Q: The target is a bacterial DUF433 domain-containing protein, and the binder is an 87-residue minibinder.

Target sequence: MRRATSNAYNKLIKLAFEEQKLMFNNSSIISVSPDVMGGTPVFAGTRVPVQTLLDYLKAGESINDFLDGFPTVTREQVIAFLEEAGNNLVSMVA

Starting design: SMIEEISSLLQVFAAVRDVARAIEGARPGDEPEVLEALYRARDILAHAVRLMPGRRRVREMYEATLELIEEWKQRRREYLEARAAAQ

Predicted complex (target, then binder):
Amino acid sequence: MRRATSNAYNKLIKLAFEEQKLMFNNSSIISVSPDVMGGTPVFAGTRVPVQTLLDYLKAGESINDFLDGFPTVTREQVIAFLEEAGNNLVSMVA
Amino acid sequence: SMIEEISSLLQVFAAVRDVARAIEGARPGDEPEVLEALYRARDILAHAVRLMPGRRRVREMYEATLELIEEWKQRRREYLEARAAAQ
């Protein structure tokens, strides 16, 4: 990236990286890697995007329905994610 | 809600990654493709700012995206002017 001409680009990338690190600071639950779905956050040990769970819940589907569709993800991972994300979201507001 | 906020942030991260990919791959004349990614990021960030007005870094990402849009519009104008001058 030849970017001597764009402080805005560097700022955008840095801010997004910092925000993502604050959100996903526990790699035992969520994995972010450029080699897995282009850096899409996935449940660790799987290729299942975290967004898929969120889409299920936004549509009114249950955690059980999600786990039935994506059996490589464990209930423990889902519960831990929701607890961590909620805590990190609250702590980031201040 | 918490679910909507997390989902919005995930969309922001994906949109910024798309912007980075477009810029890093861009050659002269590819400015429209970069601008398309920037416009998508702008729309996603605008929604995130409205949903989470207390998150300063989200607002700053939105503002940086608006600056990038103006920079890449200027790059496109310069490219078109240079191409016309070479004819």

How does the design sit?

A: Binder helix 1 runs from target Leu89 and Leu54 past Phe24 to Tyr9, while helix 3 lies along target Ala8, Leu12 and Leu15. The contact is mostly hydrophobic, with some hydrogen bonds and salt bridges. All structures and outcomes here are a model's predictions, plausible but unverified by measurement.

Q: The first trial is Arg75Glu, in binder helix 3, where arginine has no stable contact. Is the variant predicted to hold the target more tightly?

A: Seemingly not; its grip stays similar. Glutamate touches target Met1, probably too peripheral a contact to matter. The starting design remains the incumbent, our best so far.

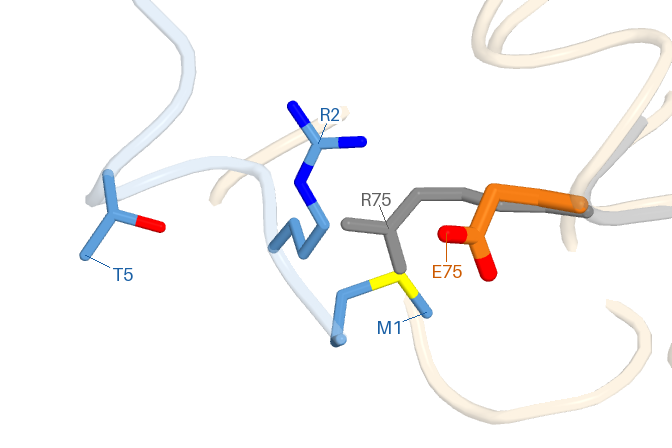
Arg75Glu near target Met1, Arg2 and Thr5, with the old side chain gray, the new one orange and target residues blue. Dashes in these pictures mark polar contacts in a single prediction; the description keeps to bonds found in a majority of the models.

Q: Binder Val16 rests on target Leu12 and Ala16, and binder Leu68 on target Ala8 and Tyr9. Would Val16Leu with Leu68Ala be expected to bind less well than the incumbent?

A: Yes, far less well, and no reliable bound arrangement emerges. Leucine may crowd one site while alanine leaves the other hollow, but their effects cannot be separated.

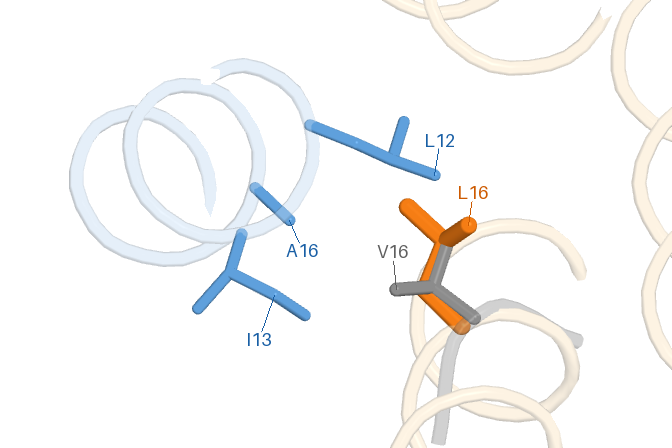
Val16Leu beside target Leu12, Ile13 and Ala16.

Q: Binder Leu10, in helix 1, touches target Phe24, Val50, Gln51 and Leu54. Where does Leu10Trp land in the predictions?

A: Below the incumbent. Tryptophan reaches target Pro41 and Phe81 but leaves Phe24 and Gln51, and binder Phe13 also loses Phe24. The bulky ring probably disrupts the surrounding fit.

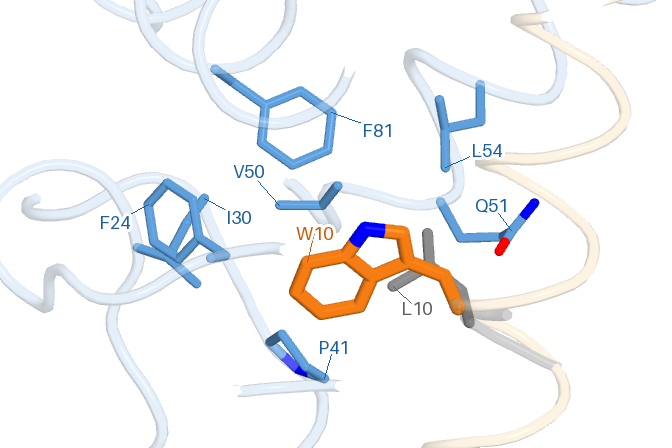
Leu10Trp among target Phe24, Pro41, Leu54 and Phe81.

Q: Binder Glu67 only grazes target Ala8. Should Glu67Leu count as a predicted gain in binding?

A: No, it is neutral. Leucine also just brushes Ala8, presumably burying little surface.

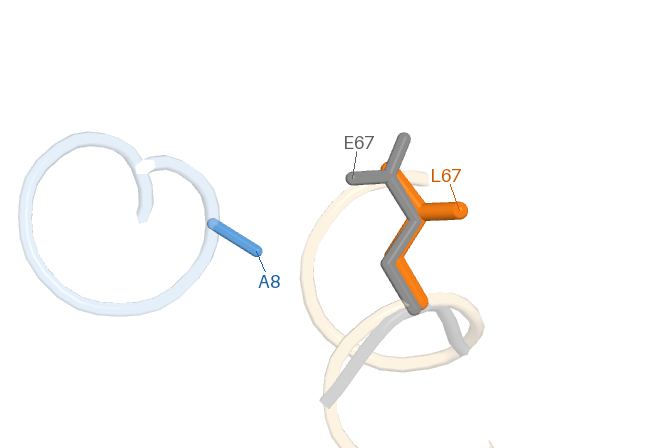
Glu67Leu near target Ala8.

Q: Binder Met2 lies against target Gly86 and Leu89. With Met2Asp, should we expect improvement?

A: No, expect a decline. Aspartate keeps only Leu89, and binder Arg55 loses its hydrogen bond to that residue's backbone. A short, charged side chain likely suits this nonpolar patch poorly.

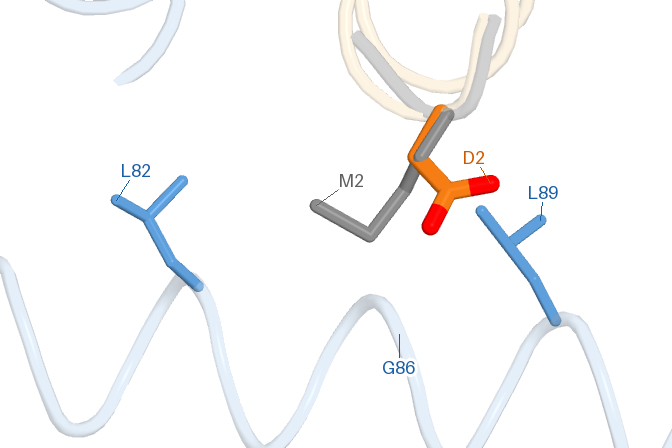
Met2Asp beside target Leu82, Gly86 and Leu89.

Q: Binder Ala20 touches target Tyr9, while binder Arg57 touches target Leu15 and forms a salt bridge with Glu19. Does Ala20Ser with Arg57Lys hold on more tightly in the model?

A: Seemingly yes, and this becomes the incumbent. Serine hydrogen-bonds to Tyr9, while lysine rests against Leu15 and Glu19 without the salt bridge. The new hydrogen bond may help, but neither substitution is tested alone.

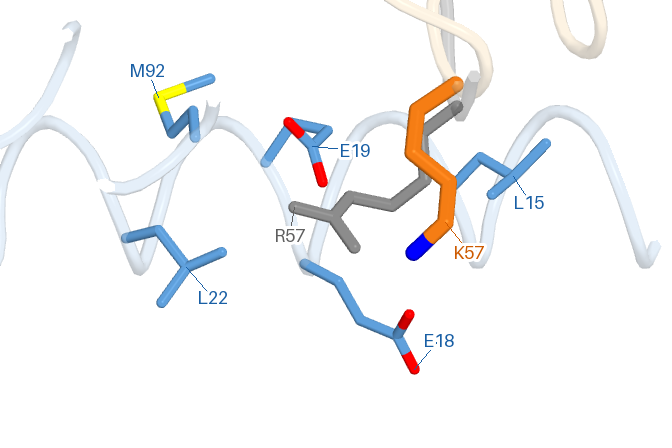
Arg57Lys beside target Leu15 and Glu19.

Q: Binder Ile23 also contacts target Tyr9. Would Ile23Val be predicted to bind less well?

A: No, about as well, so isoleucine stays. Valine keeps Tyr9 and touches target Ala4, suggesting that either branched side chain suffices.

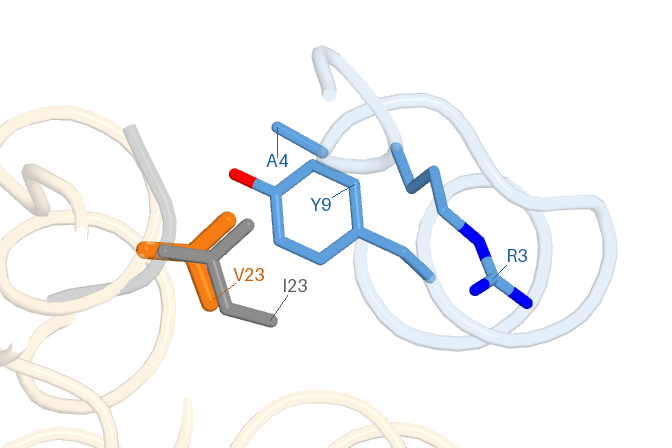
Ile23Val near target Arg3, Ala4 and Tyr9.

Q: Binder Ile6, in helix 1, sits against target Leu54 and Ala85. Where does the model place Ile6Leu?

A: Above the incumbent, so it is carried forward. Leucine keeps both contacts and adds target Met23, Phe81 and Leu89. It is the same size as isoleucine but branches farther from the backbone, which probably fits this hydrophobic pocket better.

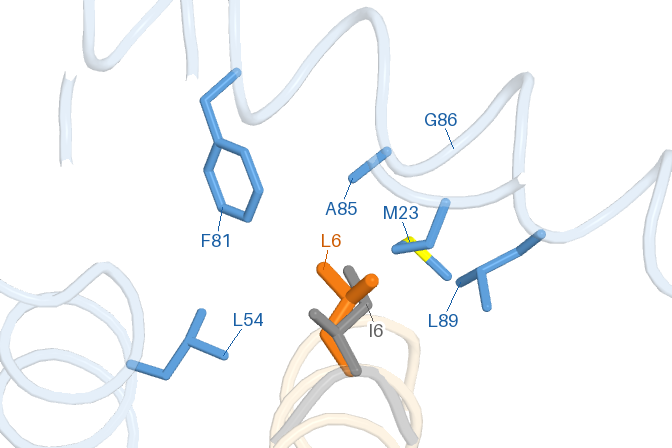
Ile6Leu among target Met23, Leu54, Phe81, Ala85 and Leu89.

Q: Binder Glu60, in helix 3, skims target Lys11 and Leu15. Is Glu60Asp a predicted gain?

A: No, binding is neutral. Aspartate keeps the charge and the same faint contacts, so presumably little changes.

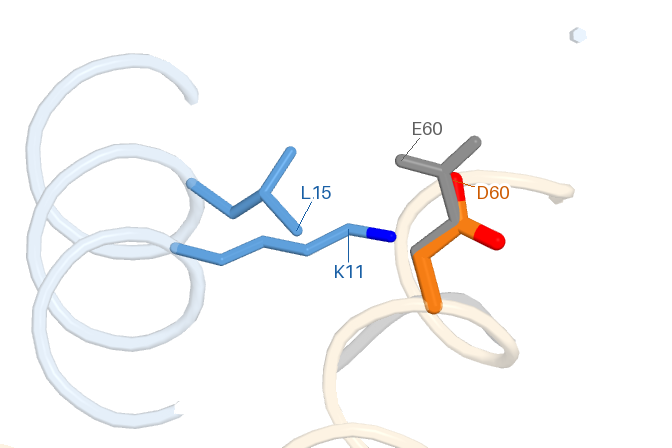
Glu60Asp near target Lys11 and Leu15.

Q: Binder Glu81, late in helix 3, makes no lasting contact. Should we expect Glu81Ala to help?

A: No, expect no meaningful change. Alanine makes none either, as the position lies away from the target.

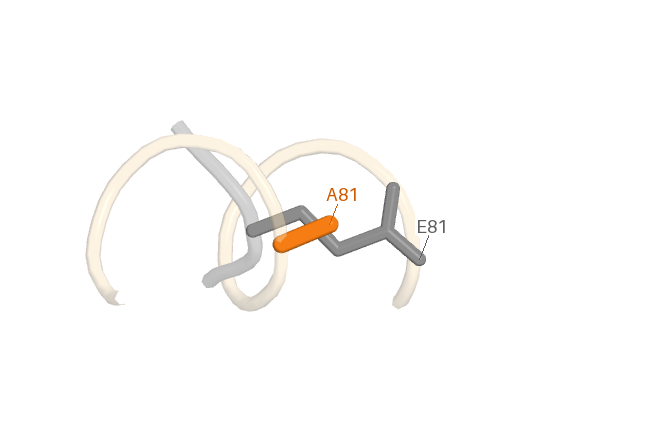
Glu81Ala, with no target residue close enough to draw.

Q: Binder Leu10 now touches target Phe24, Pro41, Val50, Gln51 and Leu54. Does Leu10Val tighten the modelled grip?

A: Seemingly yes, and it joins the incumbent. Valine keeps only Phe24 and Gln51, so added contact cannot explain the gain. Given tryptophan's result, a smaller side chain may let the helix settle more comfortably.

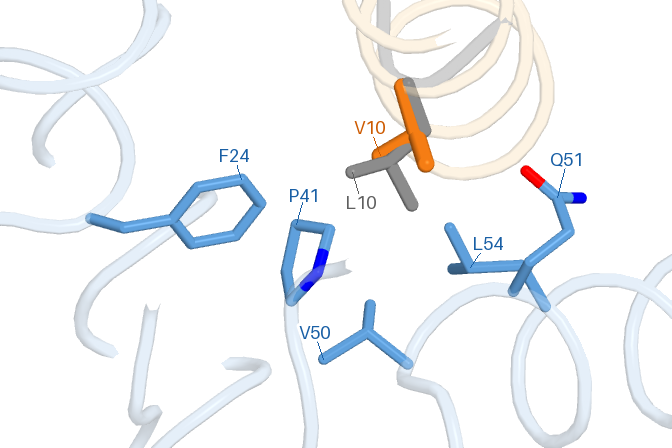
Leu10Val among target Phe24, Pro41, Val50, Gln51 and Leu54.

Q: Binder Arg17 hydrogen-bonds to target Gln20 and the backbone of Gly39, while binder Glu60 now rests on target Lys11. Would Arg17Leu with Glu60Met be expected to bind less well?

A: Yes, far less well. Leucine touches Gly39 but cannot make either hydrogen bond, methionine contacts Lys11 and Leu15, and binder Phe13 shifts off target Glu19 and Phe24. Losing arginine's anchoring is a plausible cause, though methionine may contribute.

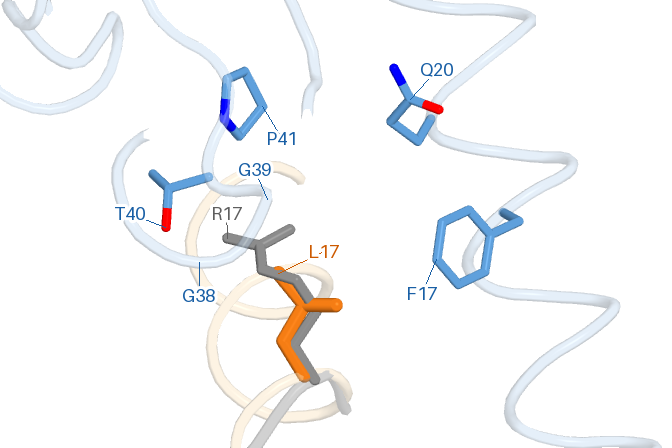
Arg17Leu near target Gln20, Gly39 and Pro41.

Q: Binder Leu68 covers target Ala8 and Tyr9. Where is Leu68Asn predicted to land?

A: Below the incumbent. Asparagine still touches both and even hydrogen-bonds to their backbone. Those bonds probably fail to repay the cost of shedding water and losing leucine's hydrophobic surface.

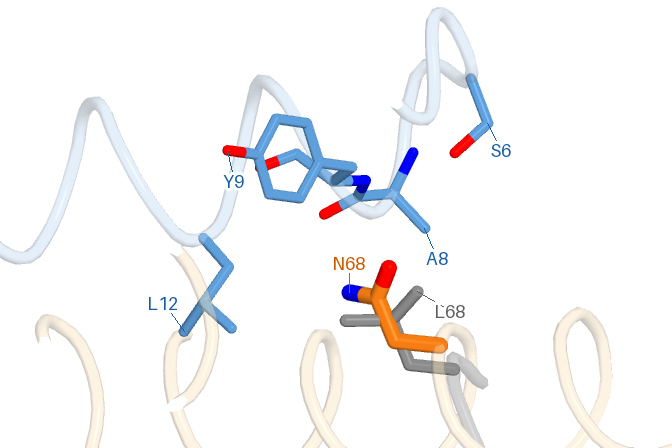
Leu68Asn beside target Ala8, Tyr9 and Leu12.

Q: Binder Ser20 hydrogen-bonds to target Tyr9. Should Ser20Tyr be considered a computed gain?

A: No, it loses binding. The ring gives up that bond and reaches target Ile13, Val36 and Met37 instead. Since alanine and serine both sit against Tyr9, the site seems to prefer something small.

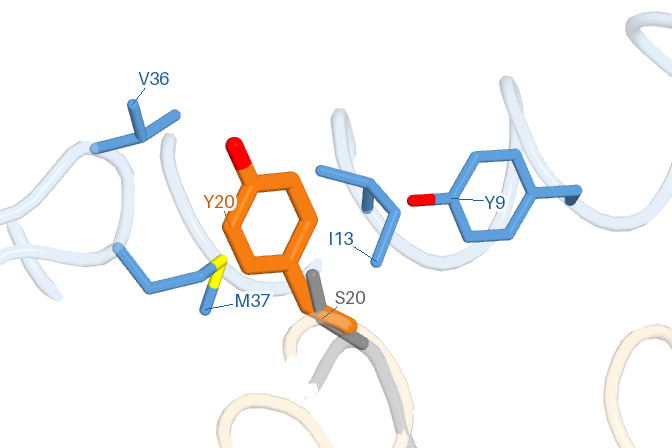
Ser20Tyr among target Tyr9, Ile13, Val36 and Met37.

Q: Binder Ala26, in a loop, has no consistent contact, and binder Glu71 hydrogen-bonds to target Ser6. Should we expect improvement from Ala26Gln with Glu71Ser?

A: No, expect much the same. Glutamine finds no partner, and serine bonds to target Thr5 instead, apparently an even trade.

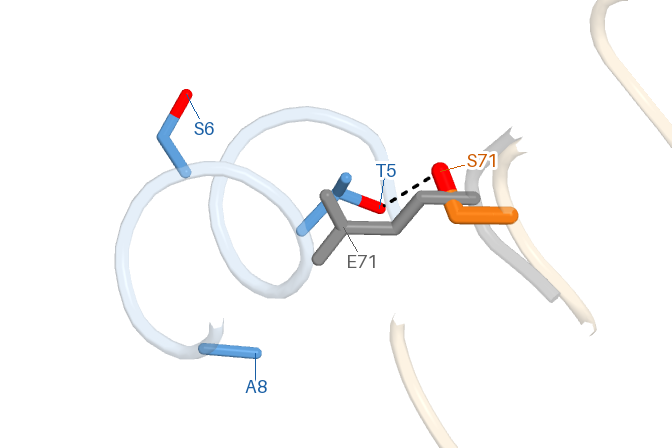
Glu71Ser near target Thr5, Ser6 and Ala8.

Q: Binder Arg55, in a loop, touches target Leu89 and hydrogen-bonds to its backbone, while binder Arg75 grazes target Met1, Arg2 and Arg3. Is Arg55Lys with Arg75Ala predicted to hold more tightly?

A: Seemingly not; the grip is similar. Lysine preserves the bond and adds target Val93, while alanine drops contacts that were probably too faint to count.

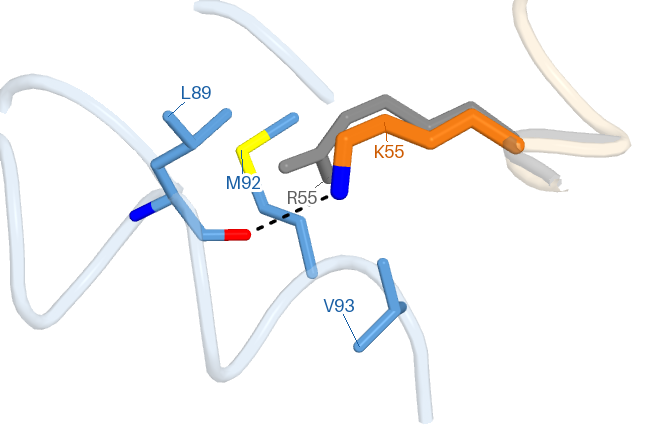
Arg55Lys beside target Leu89, Met92 and Val93.

Q: With binder Arg55 on target Leu89 and binder Glu60 on target Lys11, would Arg55Ala with Glu60Asp weaken predicted binding?

A: No, it would bind about as well. Alanine trades Leu89 for target Val93, and aspartate only brushes Lys11 and Leu15. The backbone hydrogen bond therefore appears dispensable.

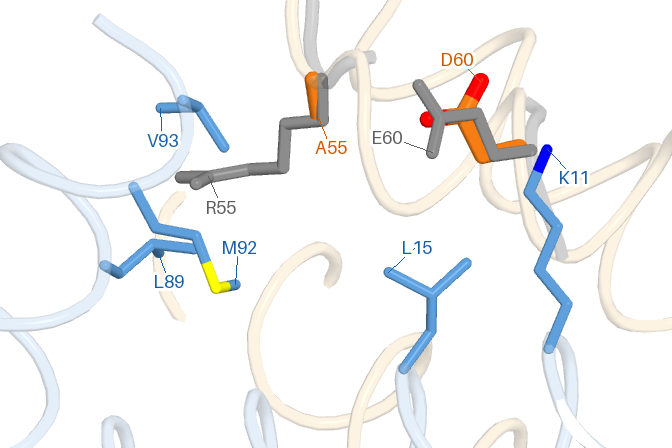
Arg55Ala and Glu60Asp near target Lys11, Leu15, Leu89 and Val93.

Q: Which design is best overall?

A: The one carrying Ile6Leu, Leu10Val, Ala20Ser and Arg57Lys. It is predicted to bind far better than the start, with a confidently modelled interface.

Final design: SMIEELSSLVQVFAAVRDVSRAIEGARPGDEPEVLEALYRARDILAHAVRLMPGRRKVREMYEATLELIEEWKQRRREYLEARAAAQ

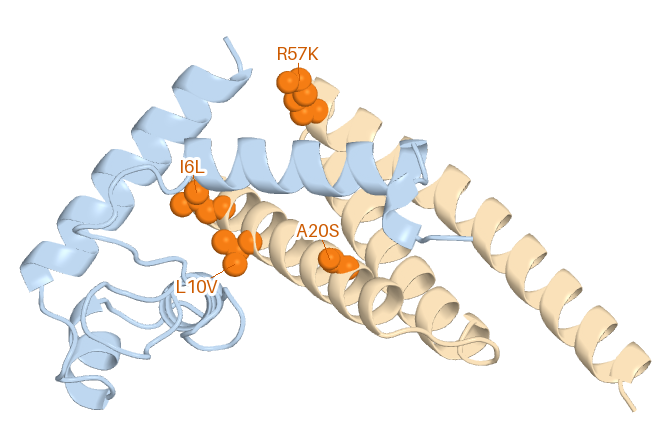
The final complex, with the target pale blue, the binder pale orange and the side chains that differ from the start as orange spheres.

Q: What does this target want from a binder?

A: The predictions favor well-fitted hydrophobic side chains along helix 1: methionine at binder position 2 against target Gly86, leucine at 6 among target Met23, Leu54, Ala85 and Leu89, and compact valine at 10 against target Phe24. On helix 3, they favor leucine at 68 over target Ala8 and Tyr9. Binder Ile3, Ser7, Phe13 and Met61 also line the interface but go untested.

The best design has a small hydrogen-bonding residue at 20 facing target Tyr9, arginine at 17 reaching target Gln20 and Gly39, valine at 16 and lysine at 57, though evidence for these comes largely from paired substitutions. Binder positions 23, 26, 55, 67, 71, 75 and 81 tolerate the changes tried, and 60 accepts either acid.

The predictions argue against bulky aromatics at 10 and 20, aspartate at 2, asparagine at 68, and the pairs Val16Leu with Leu68Ala and Arg17Leu with Glu60Met. Fit appears to matter more than extra contacts.